Substitutions at an Antibody Interface with an Adenylate-Forming Enzyme

The target is a class I adenylate-forming enzyme family protein from Actinomycetes, possibly one domain of it: TKDADGYYTIVDRKKDLIIRGGYNVYPREVEEILYQHPAVAEAAVIGIQHAELGEEVGAAVALKPGAEVDPEELKNFVRDRLAAYKYPRSVWLVDALPKGPTGKILRRKVERSE
The starting antibody Fv, with heavy and light chains each numbered sequentially from their first residue: VH: EVQLQESGPSLVKPSQTLSLTCSVTGDSVTSYLWSWIRKFPGNKLEYMGYIAIDGDTYYHPSLKSRISITRDTSKNQYYLQLNSVTTEDTATYYCARTTGTYWGQGTSVTVSS VL: DIVLTQSPATLSVTPGDSVSLSCRASQSSDGPRHWYQQKSHESPRLLIKYLSTLASGIPSRFSGSGSGTDFTLSINSVETEDFGMYFCQQSDDYEITFGGGTKLEIK

In silico complex, binder last:
């Protein structure tokens, strides 16, 4: 739908941007890099409260069945491709990411796992 | 399989602009972050800067006012431009994938009148 | 600016010795720590990435370790092809720097 589609974009905006120490980090850009990793099935990049930076970049990642990867490898995968302030400082593995009725990942329901 | 090759002048006069090309084969300049690094006489390495896959750049603070790193994805090349050179810019210049996974052979540049 | 201080500046050893090369950062950072080797007339090559992971094709006699501001490259039973320069590297959000190097030479 024409007008509803525009409103969908506006409604999702508060989770479309992480401000890390004054730098903009777009979760989608980081997620798209993570999806290029062969072990990754799903990823959700979120802002984590941070005393000095305001927000820090974190990522919850579900792996493909049978895949094994150290979360540090996923950090480094992004670090090798994007500017240094964009890669997630925390990556944690999850069985599945929270999803809405349409099957889309709901970043706002993703919880940090130390 | 991944290979990087620097090309450009070996002699540049003070106050001119040094321009170098890194030609990449075996990988794409849009798949990784790509660096310029130099080694001074006396074996000191300096990290000059990078270009990330989205086009973001980082430049060493001491060079920021006179360095530019760009790329041409159709040629699979990326470039260093260093303005207003002095004799202190005499060095061997390397291109590198990421911060040093693969290195080019290096190109020696002398800045001299 | 983060300064990396490598020590010793020169290390003279006999093949077969086991050695450790030190790199100390002037400030803590959470970014990667890498080690490079450069032999005469060659380009640097990556030895250790991300503090302790061997780069592809690097012999297991090389290892890396460290925490905080201090990190170490160890060579167990130095071989004649190991002589040359060794550089540490760090990156943080906004700086990438190299140490001044350690020359490993035959005693």
């Amino acid at each position: 739908t024409k007008d509803a589609d525009g409103y969908y974009t506006i409604v999702d905006r508060k989770k479309d941007l992480i401000i890390r120490g004054g730098y903009n980090v777009y979760p989608r850009e980081v997620e798209e890099i993570l999806y290029q990793h062969p072990a990754v099935a799903e990823a959700a990049v979120i802002g984590i409260q941070h005393a000095e930076l305001g927000e820090e970049v974190g990522a919850a990642v579900a792996l493909k069945p049978g895949a094994e990867v150290d979360p540090e490898e996923l950090k480094n995968f992004v670090r090798d491709r994007l500017a240094a302030y964009k890669y997630p400082r925390s990556v944690w593995l999850v069985d599945a990411l929270p999803k809405g009725p349409t099957g889309k990942i709901l970043r706002r329901k993703v919880e940090r796992s130390e | 399989e991944v290979q990087l090759q620097e090309s450009g002048p070996s002699l540049v006069k003070p106050s001119q602009t040094l321009s170098l090309t890194c030609s990449v084969t075996g990988d794409s300049v849009t798949s990784y972050l790509w660096s310029w690094i130099r080694k001074f006489p006396g074996n000191k390495l300096e990290y000059m800067g990078y270009i990330a896959i989205d086009g973001d750049t980082y430049y060493h603070p001491s060079l920021k006012s006179r360095i530019s790193i760009t790329r041409d994805t159709s040629k699979n090349q990326y470039y260093l431009q260093l303005n207003s050179v002095t004799t202190e810019d005499t060095a061997t210049y390397y291109c590198a994938r990421t911060t040093g996974t693969y290195w080019g052979q290096g190109t020696s540049v002398t800045v001299s009148s | 600016d983060i300064v990396l201080t490598q020590s010793p500046a020169t290390l003279s050893v006999t093949p077969g010795d086991s050695v450790s090369l030190s790199c100390r950062a002037s400030q803590s950072s959470d970014g990667p720590r890498h080690w490079y080797q450069q032999k005469s007339h060659e380009s640097p090559r990556l030895l250790i990435k991300y503090l302790s992971t061997l780069a592809s094709g690097i012999p297991s006699r090389f290892s890396g370790s460290g925490s905080g501001t201090d990190f170490t490259l160890s060579i167990n039973s130095v071989e004649t092809e190991d002589f040359g320069m060794y550089f540490c590297q760090q990156s943080d959000d906004y700086e990438i720097t190299f140490g001044g190097g350690t020359k490993l030479e035959i005693k």
Every structure and every effect on binding described here is computed, not measured in a laboratory.

The first candidate carries heavy Tyr32Gly + heavy Tyr50Trp, one substitution in CDR-H1 and one in CDR-H2. How does it compare with the starting design, which serves as the template? It ranks far worse, so the template stays. Heavy Tyr32 lay against the target's Asp80 and Arg81 and hydrogen-bonded to Arg81, while the side chain of heavy Tyr50 packed on Ala83 and hydrogen-bonded to the backbone of Ala84. The candidate's modelled pose is too uncertain to show what replaces these contacts. Glycine has no side chain to fill tyrosine's place, which may contribute, but the two effects cannot be separated.

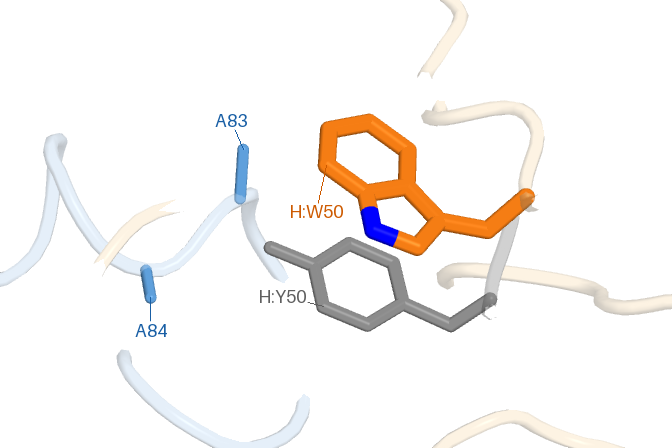
Close-up of heavy Tyr50Trp, with the old side chain in gray, the new one in orange and the target's Ala83 and Ala84 in blue. These views use one predicted model apiece and draw its polar contacts as dashes; the text counts only contacts that most of the models share.

Heavy Gly55 sits in CDR-H2 without a steady contact to the target. What happens with heavy Gly55Leu? Predicted affinity is higher, and the candidate becomes the new template. Leu55 makes no steady contact either, but its neighbor, heavy Asp54, now also packs on the target's Leu82. Perhaps the larger residue helps by settling the loop, though the contacts do not establish this.

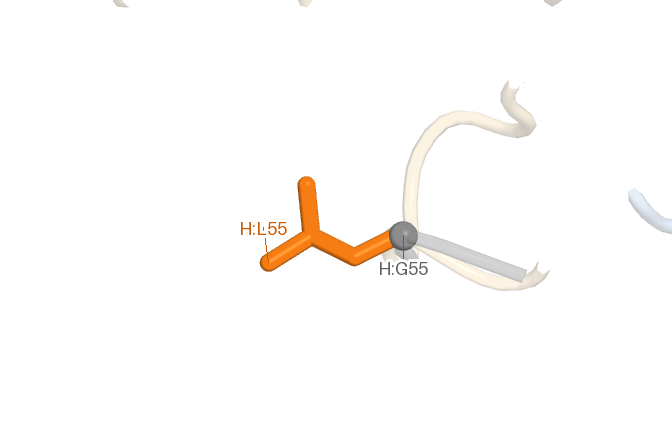
Close-up of heavy Gly55Leu, where no target residue is close enough to be drawn.

Next come two light-chain substitutions, light Tyr50Phe + light Asp93Asn, in CDR-L2 and CDR-L3. Does the template gain from them? No: the candidate ranks far worse and is dropped. Phe50 still packs on the target's Asn76, as Tyr50 did. Asp93, however, formed salt bridges with the target's Arg20 and Arg89, and Asn93 has only a marginal contact with Ala84. Heavy Asp54 also loses its packing on Leu82. Losing a negative charge that faced two arginines is a likely cause, although the pair was tested together.

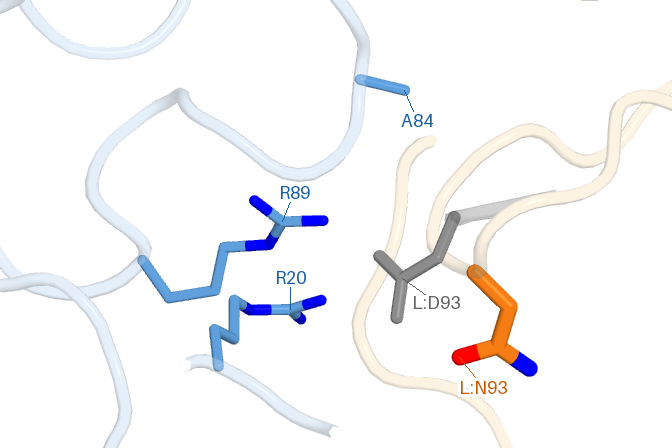
Close-up of light Asp93Asn with the target's Arg20, Ala84 and Arg89.

Consider heavy Ile53Val + light Asp92Glu, which trims a CDR-H2 side chain and lengthens an acidic one in CDR-L3. Better or worse? Neither: the candidate ranks about the same, and the template is kept. Heavy Ile53 packed on the target's Ile33 and Arg81 and shared a backbone-to-backbone hydrogen bond with Arg81. Val53 keeps that bond and the Arg81 packing but loses Ile33. Light Asp92 only grazed Ala84, and Glu92 has no steady contact. The shorter valine probably still covers what matters at position 53.

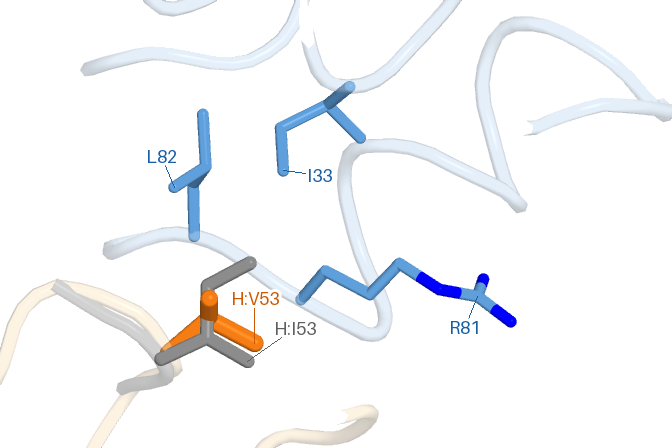
Close-up of heavy Ile53Val with the target's Ile33, Arg81 and Leu82.

Heavy Ile53Leu exchanges one hydrocarbon side chain for another of equal size but different branching. Would that matter? It does, for the candidate ranks worse and is not carried forward. The listed contacts do not explain why: Leu53 packs on the target's Ile33 and Arg81 and keeps the backbone hydrogen bond to Arg81, just as Ile53 does. The difference may lie in side-chain shape, since leucine branches farther from the backbone.

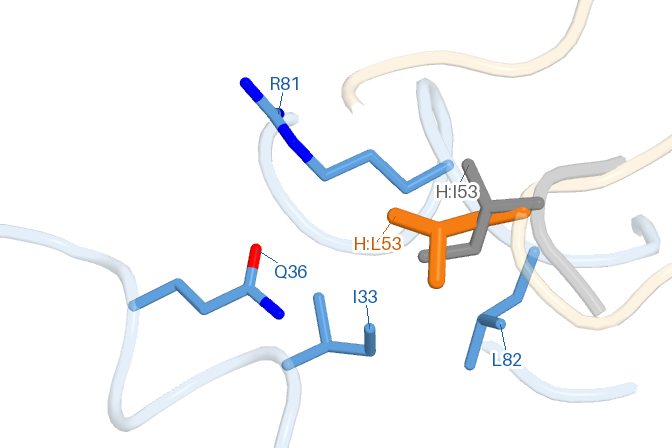
Close-up of heavy Ile53Leu with the target's Ile33, Gln36, Arg81 and Leu82.

What should be expected of heavy Leu33Arg + heavy Thr98Met, in CDR-H1 and CDR-H3? Predicted affinity is far lower, and the template is unchanged. Heavy Leu33 packed on the target's Arg81 and shared a backbone hydrogen bond with Asp80; Arg33 keeps the bond but not the packing. Met98 still packs on Asp80, as Thr98 did. A plausible reason is that a second positive charge is unwelcome near Arg81, though Met98 has not been cleared of blame.

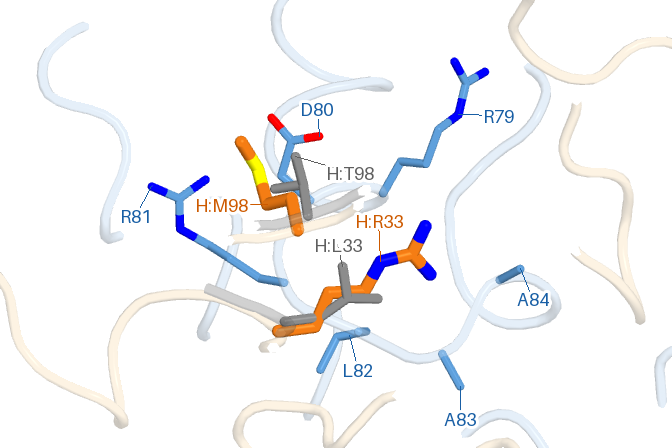
Close-up of heavy Leu33Arg + heavy Thr98Met with the target's Arg79, Asp80, Arg81, Leu82, Ala83 and Ala84.

Heavy Ile53Val returns in a new pairing, heavy Ile53Val + heavy Thr98Gly. Does removing the CDR-H3 side chain as well cost anything? Apparently little: the candidate ranks about the same, without replacing the template. Val53 again holds the target's Arg81 by packing and a backbone hydrogen bond while giving up Ile33. Thr98 packed on Asp80, and Gly98 has no steady contact. The Thr98 contact therefore seems to contribute little, unless one substitution hides the effect of the other.

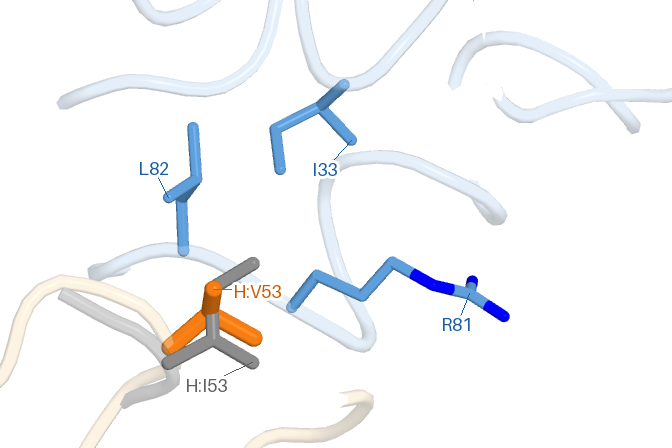
Close-up of heavy Ile53Val with the target's Ile33, Arg81 and Leu82.

In CDR-L3, light Tyr94Phe removes a hydroxyl and keeps the aromatic ring. Is the hydroxyl needed? Seemingly not, as predicted affinity is about the same; the template stays. Both Tyr94 and Phe94 pack on the target's Tyr23. Elsewhere, heavy Leu33 no longer packs on Arg81, with no visible penalty in the ranking. The ring probably supplies most of what this position offers.

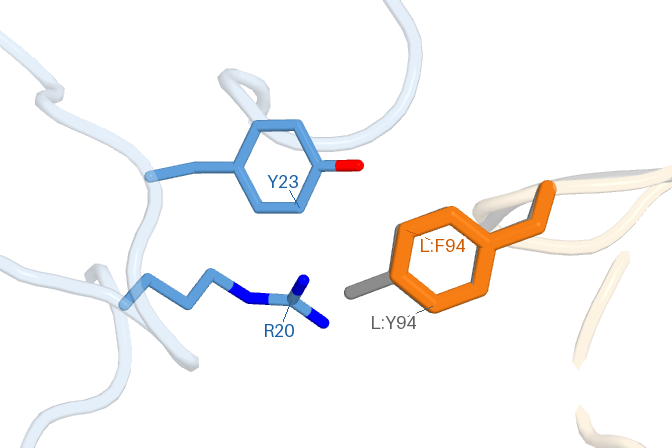
Close-up of light Tyr94Phe with the target's Arg20 and Tyr23.

Heavy Tyr32Glu places a negative charge in CDR-H1, near both an acidic and a basic target residue. Which one decides the result? The candidate ranks far worse and is set aside. Tyr32 packed on the target's Asp80 and Arg81 and hydrogen-bonded to Arg81. Glu32 gains a salt bridge with Arg81 but lies close to the like charge of Asp80, and heavy Asp54 loses its packing on Leu82. Repulsion from Asp80 may outweigh the new attraction.

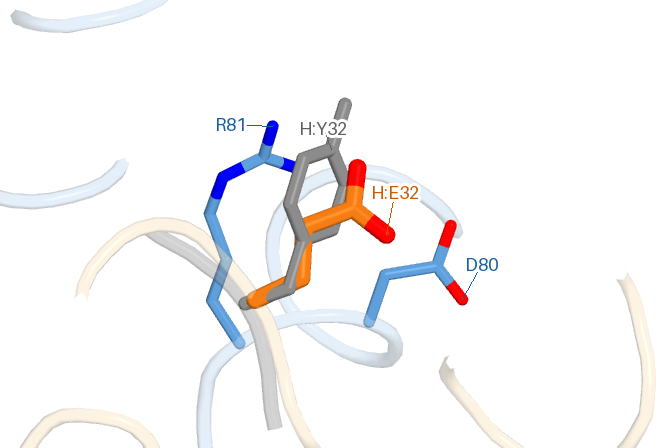
Close-up of heavy Tyr32Glu with the target's Asp80 and Arg81.

Heavy Tyr32Val + heavy Tyr58Ile replaces two tyrosines, one in CDR-H1 and one in CDR-H2, with smaller aliphatic residues. Can the template afford it? It can: the candidate ranks better and becomes the new template. Val32 gives up the hydrogen bond to the target's Arg81 and the contact with Asp80, but still packs on Arg81. Ile58 packs on Ala83 and Tyr85, where Tyr58 had no steady contact. Heavy Leu33 loses its packing on Arg81. The new nonpolar contact at position 58 may account for the gain, but the pair was not separated.

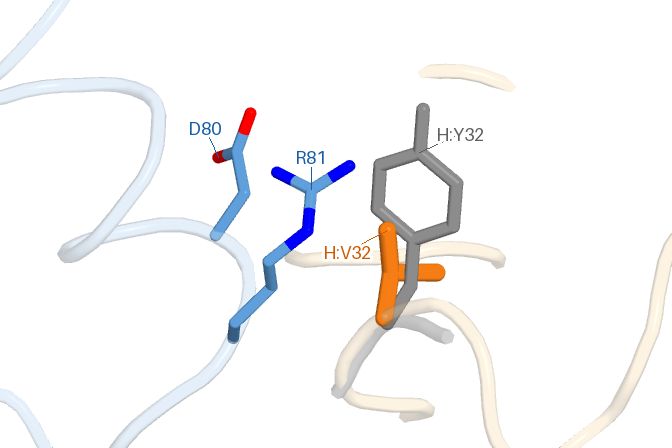
Close-up of heavy Tyr32Val with the target's Asp80 and Arg81.

On this updated template, could a long, charged side chain do more in CDR-H2, as in heavy Ile53Arg? Predicted affinity is far lower, and the substitution is rejected. Arg53 retains the packing on the target's Ile33 and Arg81 and the backbone hydrogen bond to Arg81, and even adds a hydrogen bond to Gln36. But it also brings its positive charge close to that of Arg81, and the backbone hydrogen bond from heavy Ser31 to Arg81 disappears. Charge repulsion is the likeliest reason.

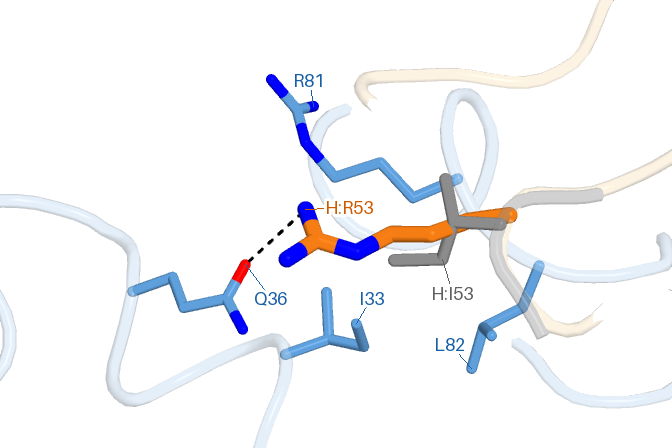
Close-up of heavy Ile53Arg with the target's Ile33, Gln36, Arg81 and Leu82.

Heavy Ser31 in CDR-H1 holds the target's Arg81 through its backbone. Does heavy Ser31Asp, which adds a negative charge there, change the ranking? Barely, if at all: the candidate ranks about the same, and the template remains. Asp31 makes the same backbone hydrogen bond and no listed side-chain contact. Because the backbone does the work, the side chain probably has little influence.

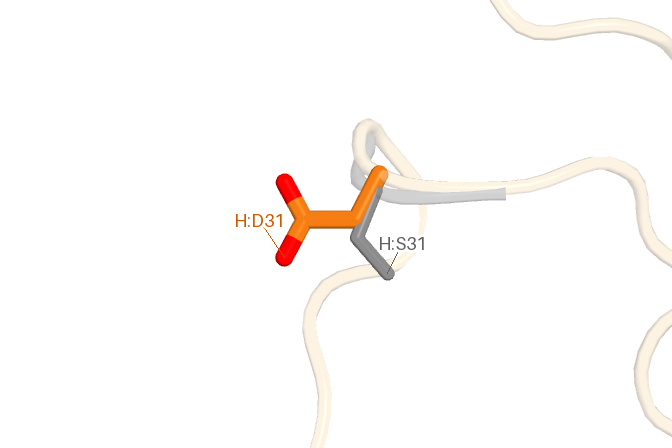
Close-up of heavy Ser31Asp, where no target residue is close enough to be drawn.

Now take heavy Ile53Trp + light Tyr50Thr, which enlarges a CDR-H2 side chain and shrinks one in CDR-L2. Do the two changes balance? They do not; the candidate ranks worse and goes no further. Trp53 keeps the contacts of Ile53 with the target's Ile33 and Arg81 and adds packing on the target's Glu32. Thr50 loses the packing of Tyr50 on Asn76. In addition, light Asp30 comes close to the like charge of Glu56, and heavy Asp54 leaves Leu82. The lost aromatic contact on the light chain may contribute, but the share of each substitution is unknown.

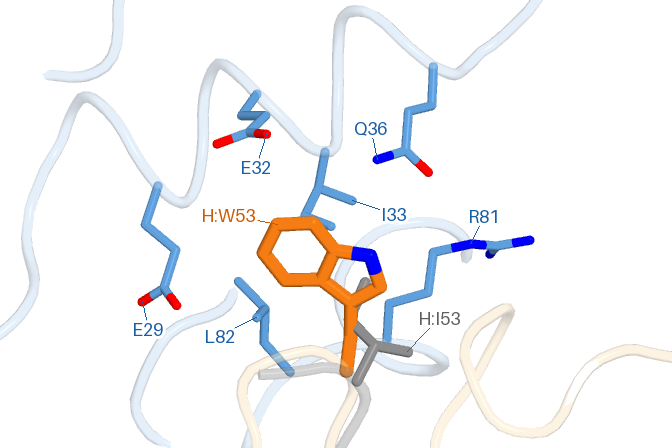
Close-up of heavy Ile53Trp with the target's Glu29, Glu32, Ile33, Gln36, Arg81 and Leu82.

How does light Tyr50Gly + light Asp93Arg fare, with a side chain removed in CDR-L2 and a charge reversed in CDR-L3? This candidate also ranks worse, leaving the template in place. Gly50 loses the contact with the target's Asn76. Asp93 had salt bridges with Arg20 and Arg89, whereas Arg93 sits close to Arg20 with the same charge. Heavy Asp54 again loses Leu82. Turning attraction into repulsion is a reasonable explanation, though both substitutions could be responsible.

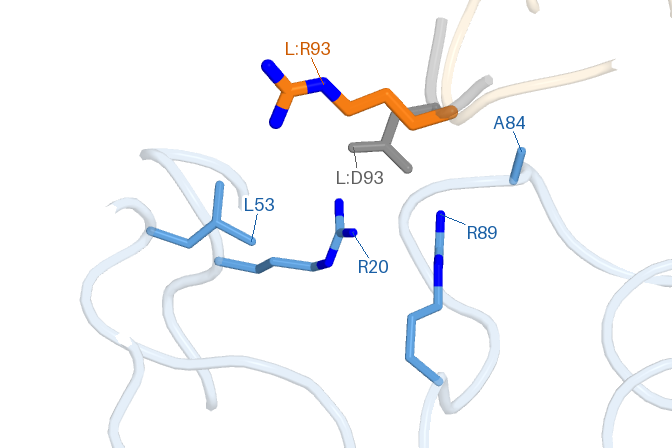
Close-up of light Asp93Arg with the target's Arg20, Leu53, Ala84 and Arg89.

Two familiar substitutions now meet on the current template: heavy Ile53Val + light Tyr94Phe. What do they do together? Predicted affinity is higher, and this candidate becomes the template. Val53 keeps its packing and backbone hydrogen bond with the target's Arg81 while losing Ile33; Phe94 packs on Tyr23 and Tyr85, exactly as Tyr94 did. The contacts do not explain the gain. The pair may suit the altered heavy chain, but neither substitution can claim the credit alone.

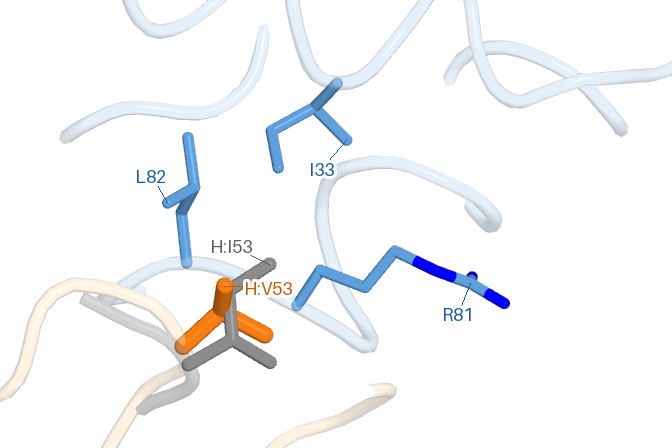
Close-up of heavy Ile53Val with the target's Ile33, Arg81 and Leu82.

Light Asp30Trp + light Asp92Leu swaps two acidic residues, in CDR-L1 and CDR-L3, for large nonpolar ones. Is there room for them? The candidate ranks far worse, so the template does not change. Asp30 had only a slight contact with the target's Arg89, and Asp92 one with Ala84; Trp30 and Leu92 have no steady contacts. Such small losses hardly explain so large a drop. Removing two negative charges near a basic region may play a part.

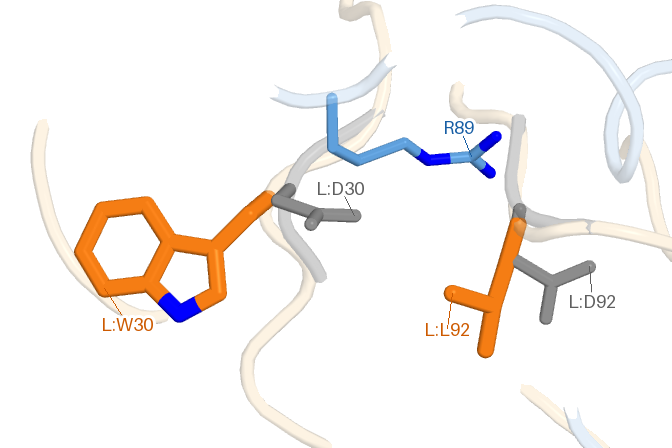
Close-up of light Asp30Trp + light Asp92Leu with the target's Arg89.

Finally, light Asp92Ser removes just one of those charges. Is Asp92 itself important? Evidently not very: the candidate ranks about the same and is not adopted. Ser92 grazes the target's Ala84 as Asp92 did, while light Asp30 gains a salt bridge with Arg89. That extra bridge brings no visible advantage, perhaps because it merely offsets the charge lost at position 92.

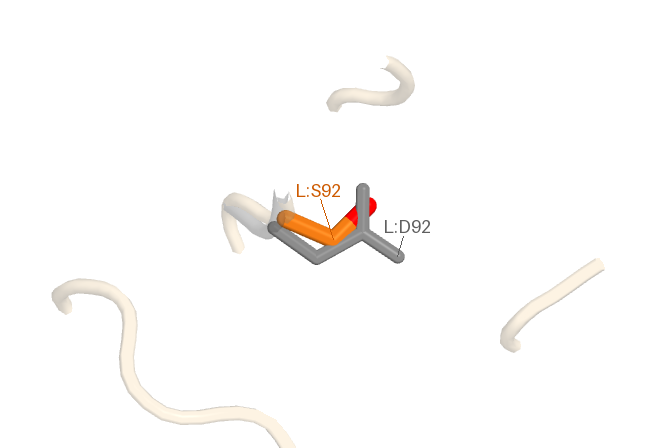
Close-up of light Asp92Ser, where no target residue is close enough to be drawn.

The best design overall is therefore the template that combines heavy Tyr32Val, Ile53Val, Gly55Leu and Tyr58Ile with light Tyr94Phe. It ranks far better than the starting design, and its modelled interface is confident.

The final design, heavy and light chains: VH: EVQLQESGPSLVKPSQTLSLTCSVTGDSVTSVLWSWIRKFPGNKLEYMGYIAVDLDTIYHPSLKSRISITRDTSKNQYYLQLNSVTTEDTATYYCARTTGTYWGQGTSVTVSS VL: DIVLTQSPATLSVTPGDSVSLSCRASQSSDGPRHWYQQKSHESPRLLIKYLSTLASGIPSRFSGSGSGTDFTLSINSVETEDFGMYFCQQSDDFEITFGGGTKLEIK

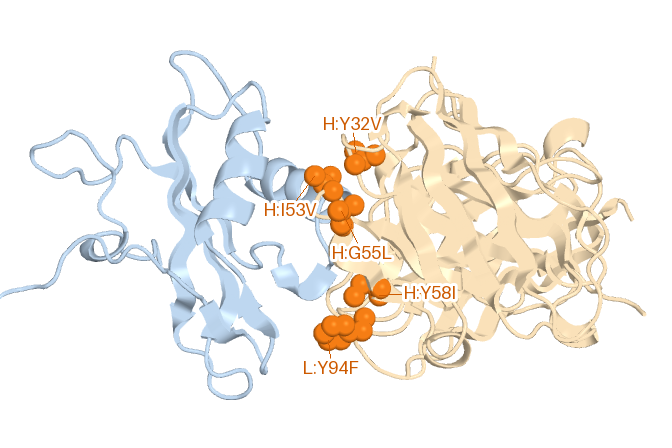
The whole final complex, with the target in pale blue, the binder in pale orange and the side chains that differ from the start as orange spheres.

What, then, does this target want from a binder? The predictions favor a heavy chain built around the target's Arg81. Heavy Ser31 and Val53 hold it through their backbones, and compact aliphatic residues at heavy 32 and 53 pack on it. At 53, valine or isoleucine is preferred; leucine ranks worse, arginine far worse, and tryptophan worse in a pair. At 32, glutamate is to be avoided, while valine's success came alongside Ile58. Arginine at heavy 33 is also best avoided, though it was tested only with Met98.

Acidic residues suit the target's basic patches. Light Asp93 bridges Arg20 and Arg89, and both candidates lacking it rank lower, though each also changed light Tyr50. That tyrosine packs on Asn76 and is worth keeping until it is tested alone. Heavy Asp54 and Asp56 form salt bridges with Lys86; neither was varied, so their importance is inferred from contacts only.

Nonpolar and aromatic side chains fit the rest: Ile58 on Ala83, and an aromatic ring at light 94 on Tyr23 and Tyr85. Leucine at heavy 55 is favored even without direct contact. Heavy 31 and light 92 tolerate the changes tried, and heavy 98 seems to accept glycine. Above all, the predictions advise against placing positive charge beside the target's arginines or negative charge beside Asp80, and against judging a substitution by its number of contacts alone.